Researcher: The target is a DUF1036 domain-containing protein from Streptomyces.

Target sequence: MLQYLNSCPFMVSVAIMRHTPNCPDGGDWTKEGWWNIPPGGSAIAYDGDLGAVYPWWCDYVMGGGVVWPGSGIYRYLTLRRFRWCEWTSSSDAFQANMYLFNVDGAADQTWNIVP

Starting minibinder: RQAKLMSKEQMVEMLYYMLKAALYDIIEEYGPELPEEEEERLKELIEEAKEMFKGMSEEELAVVFSALQAAGDRSPEALMATAREAIEAYRAKQ

Here is the predicted structure of the unmutated complex.
Amino acid sequence: MLQYLNSCPFMVSVAIMRHTPNCPDGGDWTKEGWWNIPPGGSAIAYDGDLGAVYPWWCDYVMGGGVVWPGSGIYRYLTLRRFRWCEWTSSSDAFQANMYLFNVDGAADQTWNIVP
Amino acid sequence: RQAKLMSKEQMVEMLYYMLKAALYDIIEEYGPELPEEEEERLKELIEEAKEMFKGMSEEELAVVFSALQAAGDRSPEALMATAREAIEAYRAKQ
């Protein structure tokens, strides 16, 4: 499972991008938001074997006027609830710098979000 | 990875997109029943809010950002009321 722990004194919001070959609206990835995690809370963004999906995953984490830096993977996201193919956008979308990470065959990944 | 403070400009832009998202939720909810005048009024409200955000400090913007992220009622008017209440409370403590 892909899990996020919020160790910040403010709410954080998480979006993820998961490998989904032949996404109906184009591309091979699905991006989805938002997990809004209160201070001290946690969320499961994907409840399955991560390594069985794909070695690489992306996320975008923000809250309280801060952002966790990305890896140069730029995608448009909306602050509404969404589940879009990777290149889908809208006029209310902003360009997010998403963070790319490798799960190295692991079934589980936990991110501890700290200020 | 370490958190990075958004610049003032980035926070204003993100708050603006929070309000635009709220407008789009209304457009989706009401569809053709939303009068054109009401849509234009909401767009003007959002632009006015953007100018208000530009006048705030980085600390004030972070307070507003957190308040809007946590807001239960996410209509554009409710978000604006939440923003005003949050900044008034912050300024009263300074």

Modeller: All structures here are computed, and each change in binding reflects how a prediction rates that variant's interface, not a measurement.

Researcher: What does S66Y do, in the binder's third helix?

Modeller: It ranks worse than the starting design. Ser66 only grazes the target's Phe10 and Gly64, while tyrosine rests against both. However, binder Met11 loses target Gly65 and binder Phe65 loses target Gly63, so the ring may disturb the neighbouring fit.

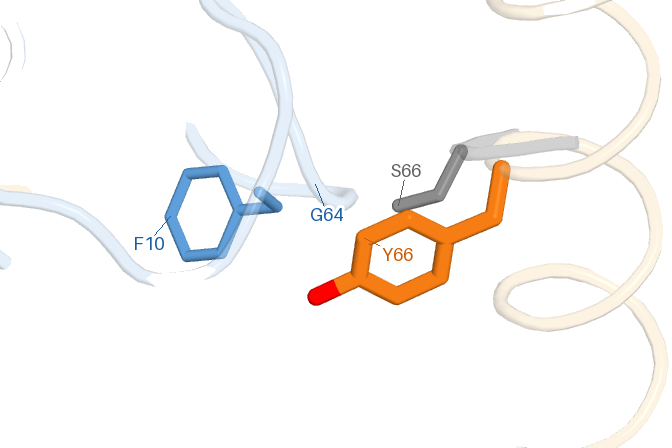
S66Y beside target Phe10 and Gly64, with the old side chain gray, the new one orange and target residues blue. These views use one predicted model apiece and draw its polar contacts as dashes; the text counts only contacts that most of the models share.

Researcher: And A21P, in the first helix?

Modeller: This mutant scores far below the start. Ala21 sits against target Leu79, but with proline there is no reliable bound arrangement. Proline cannot donate a backbone hydrogen bond and probably distorts the helix.

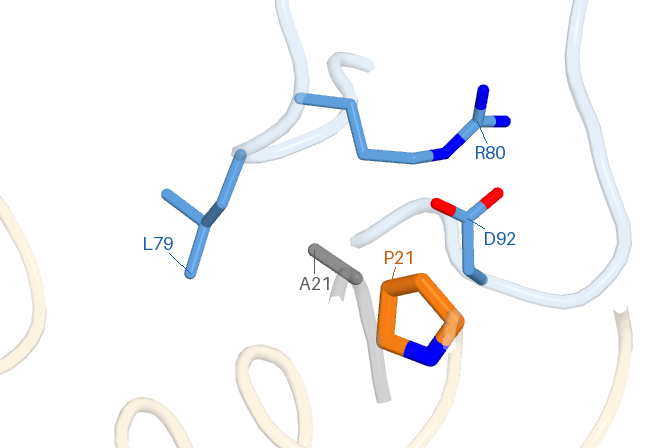
A21P with target Leu79, Arg80 and Asp92.

Researcher: How does L5I fare, in the N-terminal loop?

Modeller: It ranks about level. Either side chain just brushes the target's Gly65 and Val66, so its branching seems unimportant. The start remains the incumbent.

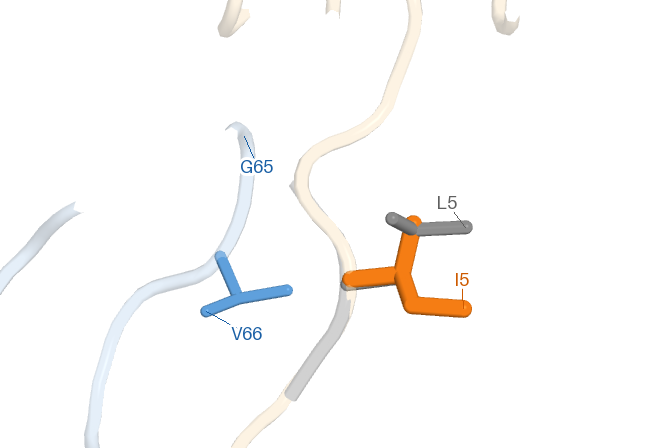
L5I with target Gly65 and Val66.

Researcher: What about Q2K, in the same loop?

Modeller: It is expected to make little difference. Gln2 skims target Trp68 and Pro69, and lysine adds only a faint touch on Val67, with no salt bridge for its charge.

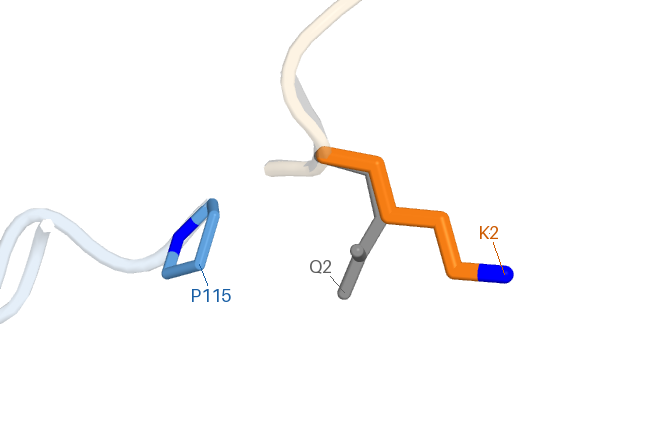
Q2K with target Pro115.

Researcher: What comes of A62I, in the third helix?

Modeller: It ranks better and becomes the incumbent. Like alanine, Ile62 hardly reaches target Gly64. The gains lie nearby: binder Phe65 now meets target Met62, and binder Gln69 lies against target Met11 and hydrogen-bonds to its backbone. The larger hydrophobic side chain may seat this helix more snugly.

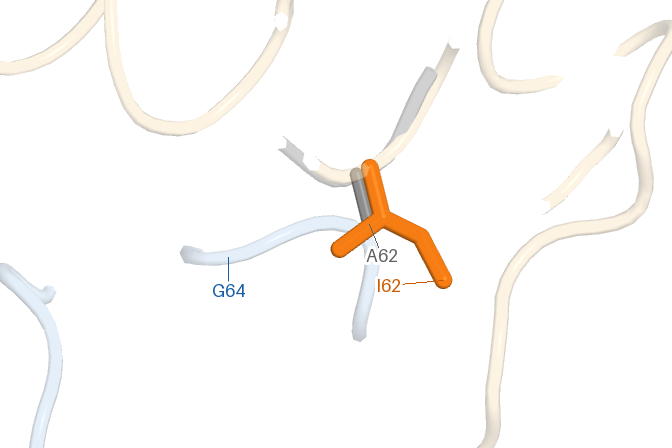
A62I with target Gly64.

Researcher: And G72M, in the loop after that helix?

Modeller: It scores level with the incumbent, which stays. Gly72 has no lasting contact, and methionine only grazes target Leu79. Binder Asp73 picks up target Met11 and Asn36, but other contacts go, including the hydrogen bond from binder Tyr24 to target Ser91. These changes may cancel.

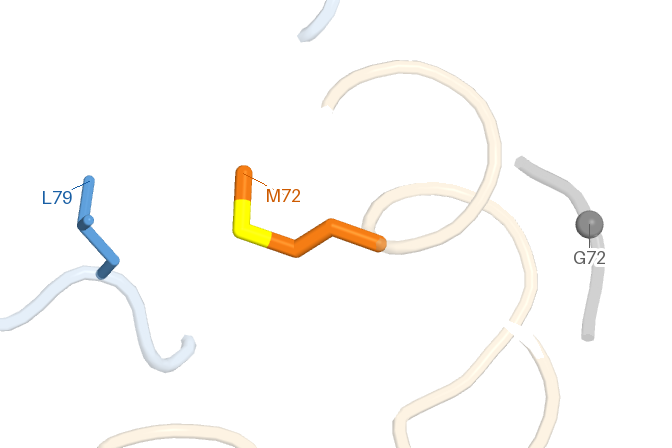
G72M with target Leu79, the old binder laid onto the new pose.

Researcher: What happens with Y24F, in the first helix?

Modeller: The ranking is essentially unchanged. Tyr24 lies against the target's Arg80 and Asp92 and hydrogen-bonds to Ser91. Phenylalanine touches all three without that bond, suggesting the hydroxyl is dispensable.

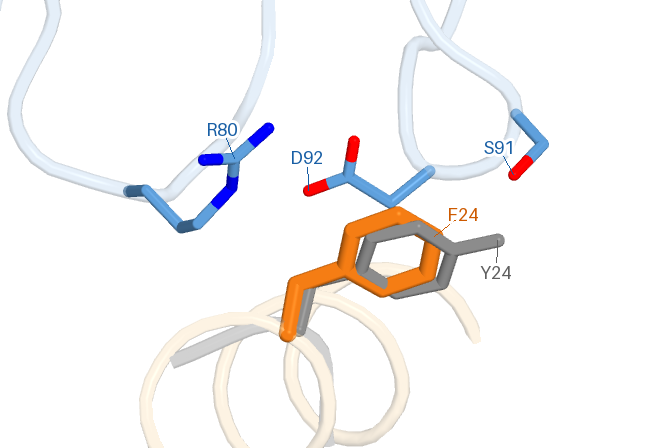
Y24F with target Arg80, Ser91 and Asp92.

Researcher: And its neighbour, D25P?

Modeller: That is expected to hurt badly. Asp25 rests on target Arg80, and proline gives up that contact. The losses elsewhere match those G72M tolerates, so the likelier causes are the missing aspartate and a strained helix.

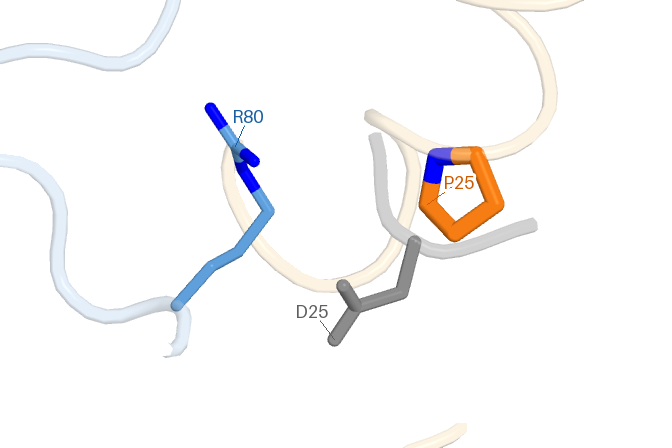
D25P with target Arg80.

Researcher: How does Y24R compare?

Modeller: It ranks far worse. Arginine keeps tyrosine's contacts with target Arg80, Ser91 and Asp92, and binder Asp25 even gains a salt bridge to Arg80. Farther off, binder Met11 loses target Gly65 and binder Phe65 loses target Met62. The contacts don't readily explain so large a drop, though a positive charge may sit poorly beside Arg80 where a neutral ring fits.

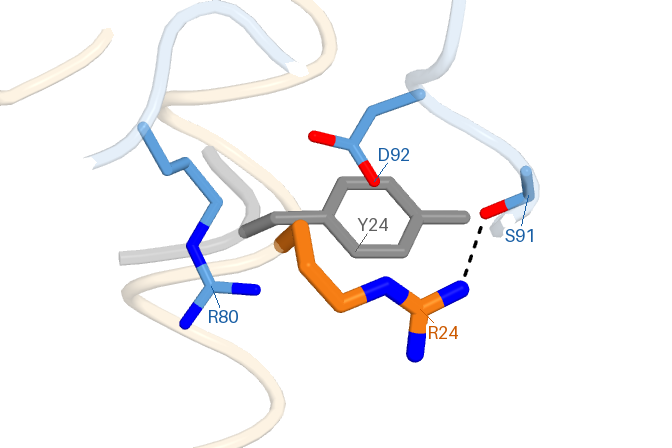
Y24R with target Arg80, Ser91 and Asp92.

Researcher: What does Q69E do, in the third helix?

Modeller: It scores below the incumbent. Gln69 hydrogen-bonds to the target's Ser13 and the backbone of its Met11 and Gly64, while touching Met11 and Gly63. Glutamate keeps only the Gly64 bond. An amide both donates and accepts hydrogen bonds, whereas a carboxylate only accepts, which probably explains the loss.

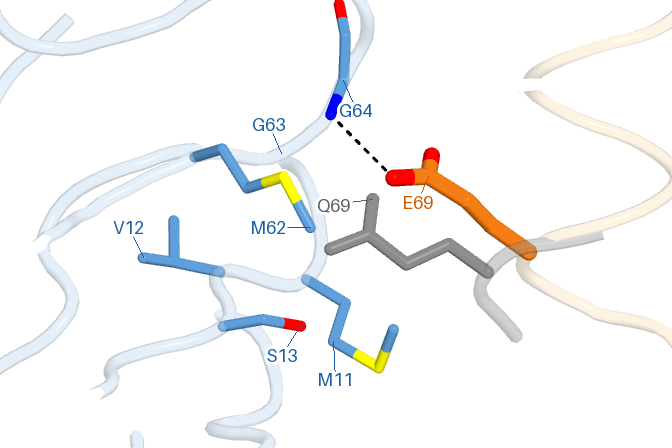
Q69E with target Met11, Ser13, Gly63 and Gly64.

Researcher: And M14V, in the first helix?

Modeller: It ranks about the same. Met14 spans the target's hydrophobic Met62, Leu79 and Phe94, while the shorter valine reaches only Met62. That wider reach appears inessential.

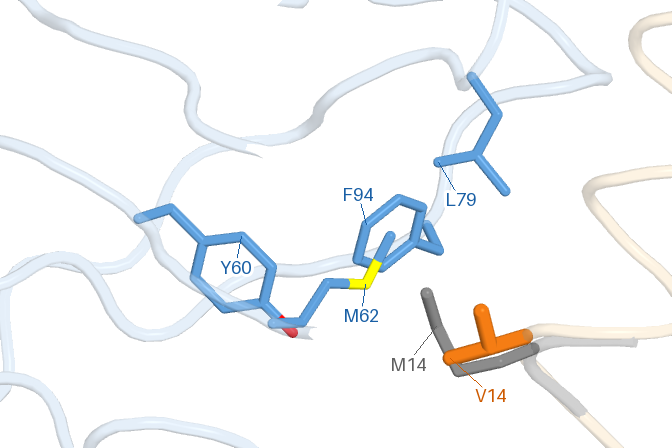
M14V with target Met62, Leu79 and Phe94.

Researcher: What about Y17I, one turn along?

Modeller: This substitution is expected to hurt. Tyr17 covers the target's Asp92, Ala93 and Phe94. Isoleucine keeps Phe94 and adds Leu79 but leaves the other two, and binder Met6 and Phe65 both lose target Met62. A broad ring seems to suit this stretch better than a compact, branched side chain.

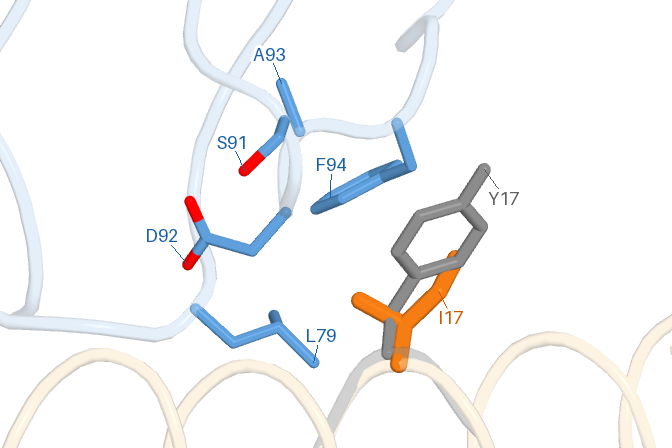
Y17I with target Leu79, Asp92, Ala93 and Phe94.

Researcher: How do A21V and F65M do together, in the first and third helices?

Modeller: The pair scores far below the incumbent, with no dependable bound structure. In the incumbent, Ala21 fits against target Leu79 and Arg80, and Phe65 lies across the target from Met62 to Gly65, where glycines leave the backbone open to a flat ring. Crowding by valine or loss of that ring could be responsible.

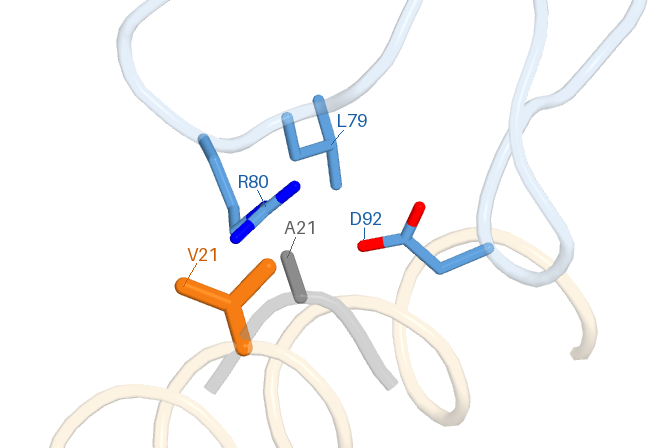
A21V with target Leu79, Arg80 and Asp92.

Researcher: And A70E, in the third helix?

Modeller: It is expected neither to help nor to hurt. Glutamate leans on target Met11, which alanine hardly touches, but binder Gln69 stops packing there. It looks like an even trade.

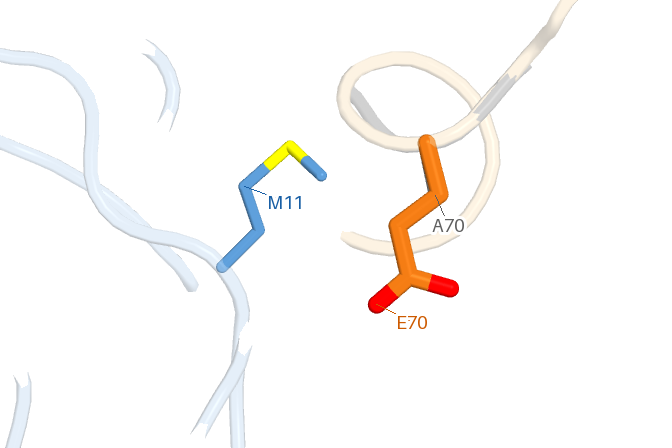
A70E with target Met11.

Researcher: What about Y24L with E28L, both in the first helix?

Modeller: This mutant ranks far worse and cannot be placed confidently on the target. The leucines remove both the Tyr24 ring against target Arg80 and the Glu28 salt bridge to it. That arginine plausibly favours aromatic and acidic partners, but the two effects cannot be separated.

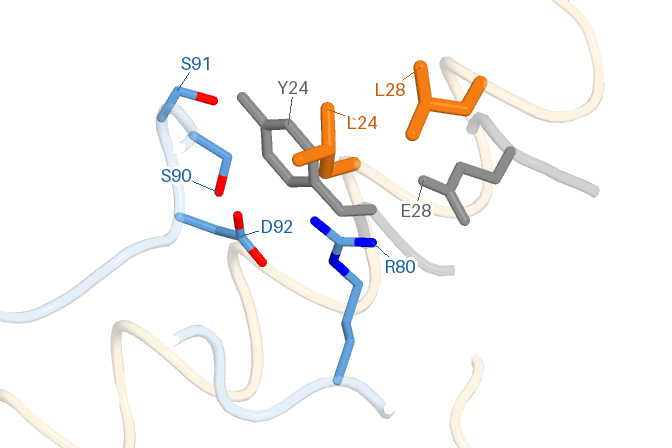
Y24L and E28L with target Arg80, Ser91 and Asp92.

Researcher: And M6S in the N-terminal loop, with A21W?

Modeller: Together they are expected to hurt severely, and no trustworthy complex emerges. Met6 lies on the target's Met62, Gly65, Val66 and Val67, a surface serine is probably too small to cover. Tryptophan may also overfill alanine's space by target Leu79. Either or both could be the cause.

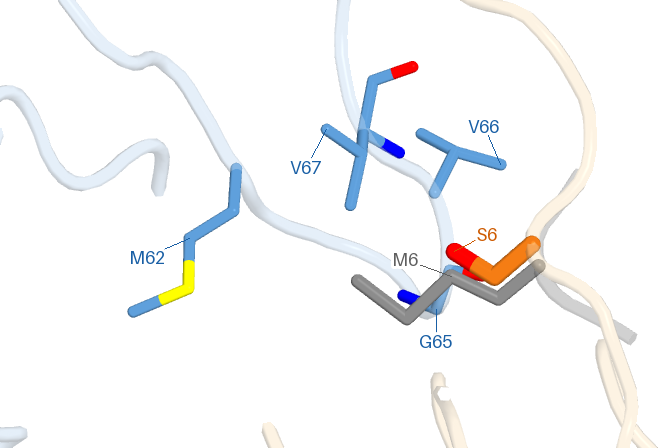
M6S with target Met62, Gly65, Val66 and Val67.

Researcher: What of A3G in that loop, with K50V in the second helix?

Modeller: The pair scores above the incumbent and replaces it. Ala3 rests on target Val66 and Trp68, whereas Gly3 makes backbone hydrogen bonds with target Val114 and Pro115. Binder Arg1 gains packing on target Trp111 and a backbone bond with Asn112, and trades packing on Trp68 for a hydrogen bond. Glycine's flexibility may let the loop follow the target's C-terminus. Neither Lys50 nor Val50 makes a lasting target contact, but an indirect contribution remains possible.

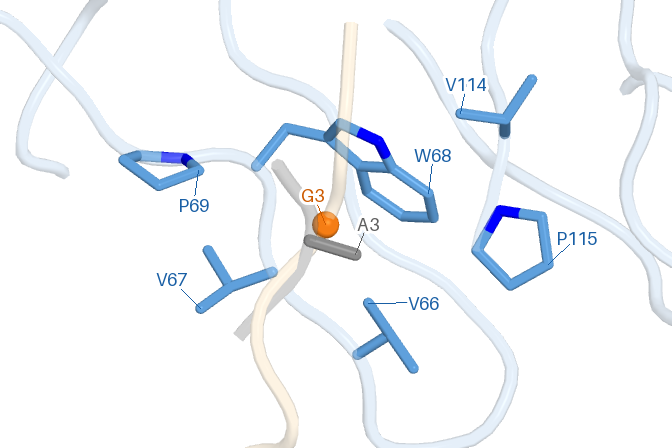
A3G with target Val66, Trp68, Val114 and Pro115.

Researcher: And L5K, in the same loop?

Modeller: It ranks level with the incumbent, which stays. Lysine, like leucine, only skims target Gly65 and Val66, so this position appears to accept charge as well.

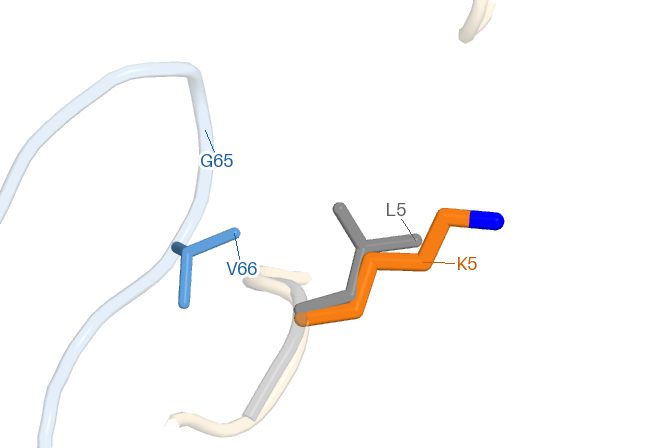
L5K with target Gly65 and Val66.

Researcher: Which design is best overall?

Modeller: The one carrying A62I, A3G and K50V. It ranks far better than the start, and its predicted interface is confident.

Final sequence: RQGKLMSKEQMVEMLYYMLKAALYDIIEEYGPELPEEEEERLKELIEEAVEMFKGMSEEELIVVFSALQAAGDRSPEALMATAREAIEAYRAKQ

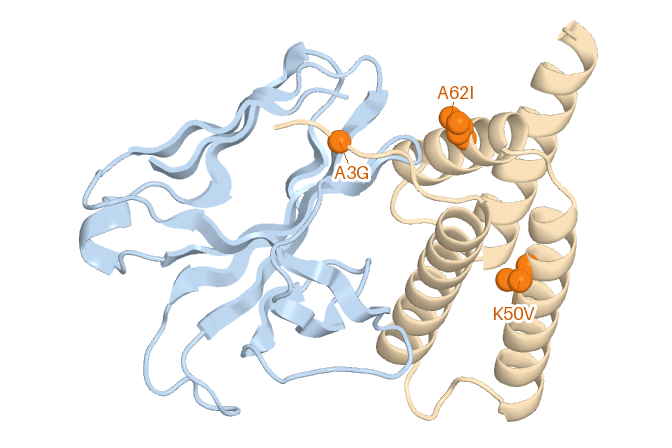
The final complex, with the target pale blue, the binder pale orange and side chains that differ from the start as orange spheres.

Researcher: What does this target want from a binder?

Modeller: The predictions favour three contact regions. The first is an N-terminal loop that pairs backbones with the target: binder Arg1 and Gly3 with its C-terminus, Lys4 with its Val67, and Met6 with its Gly65. Binder Arg1 also forms a salt bridge with target Asp59, and Met6 supplies hydrophobic packing.

The second is a helix along the target's Leu79, Arg80 and Ser91 to Phe94. It favours aromatic rings at binder positions 17 and 24, probably a small residue at 21, and acidic residues at 25 and 28.

The third faces the target's glycine-rich turn, with isoleucine at binder position 62, an amide at 69 and probably a ring at 65. Evidence for positions 3, 6, 28, 50 and 65, and for smallness at 21, comes from paired substitutions and is less certain.

Binder positions 2, 5, 14, 70 and 72 tolerate the changes tried. The predictions argue against proline in the first helix, arginine at 24, isoleucine at 17, tyrosine at 66 and glutamate at 69.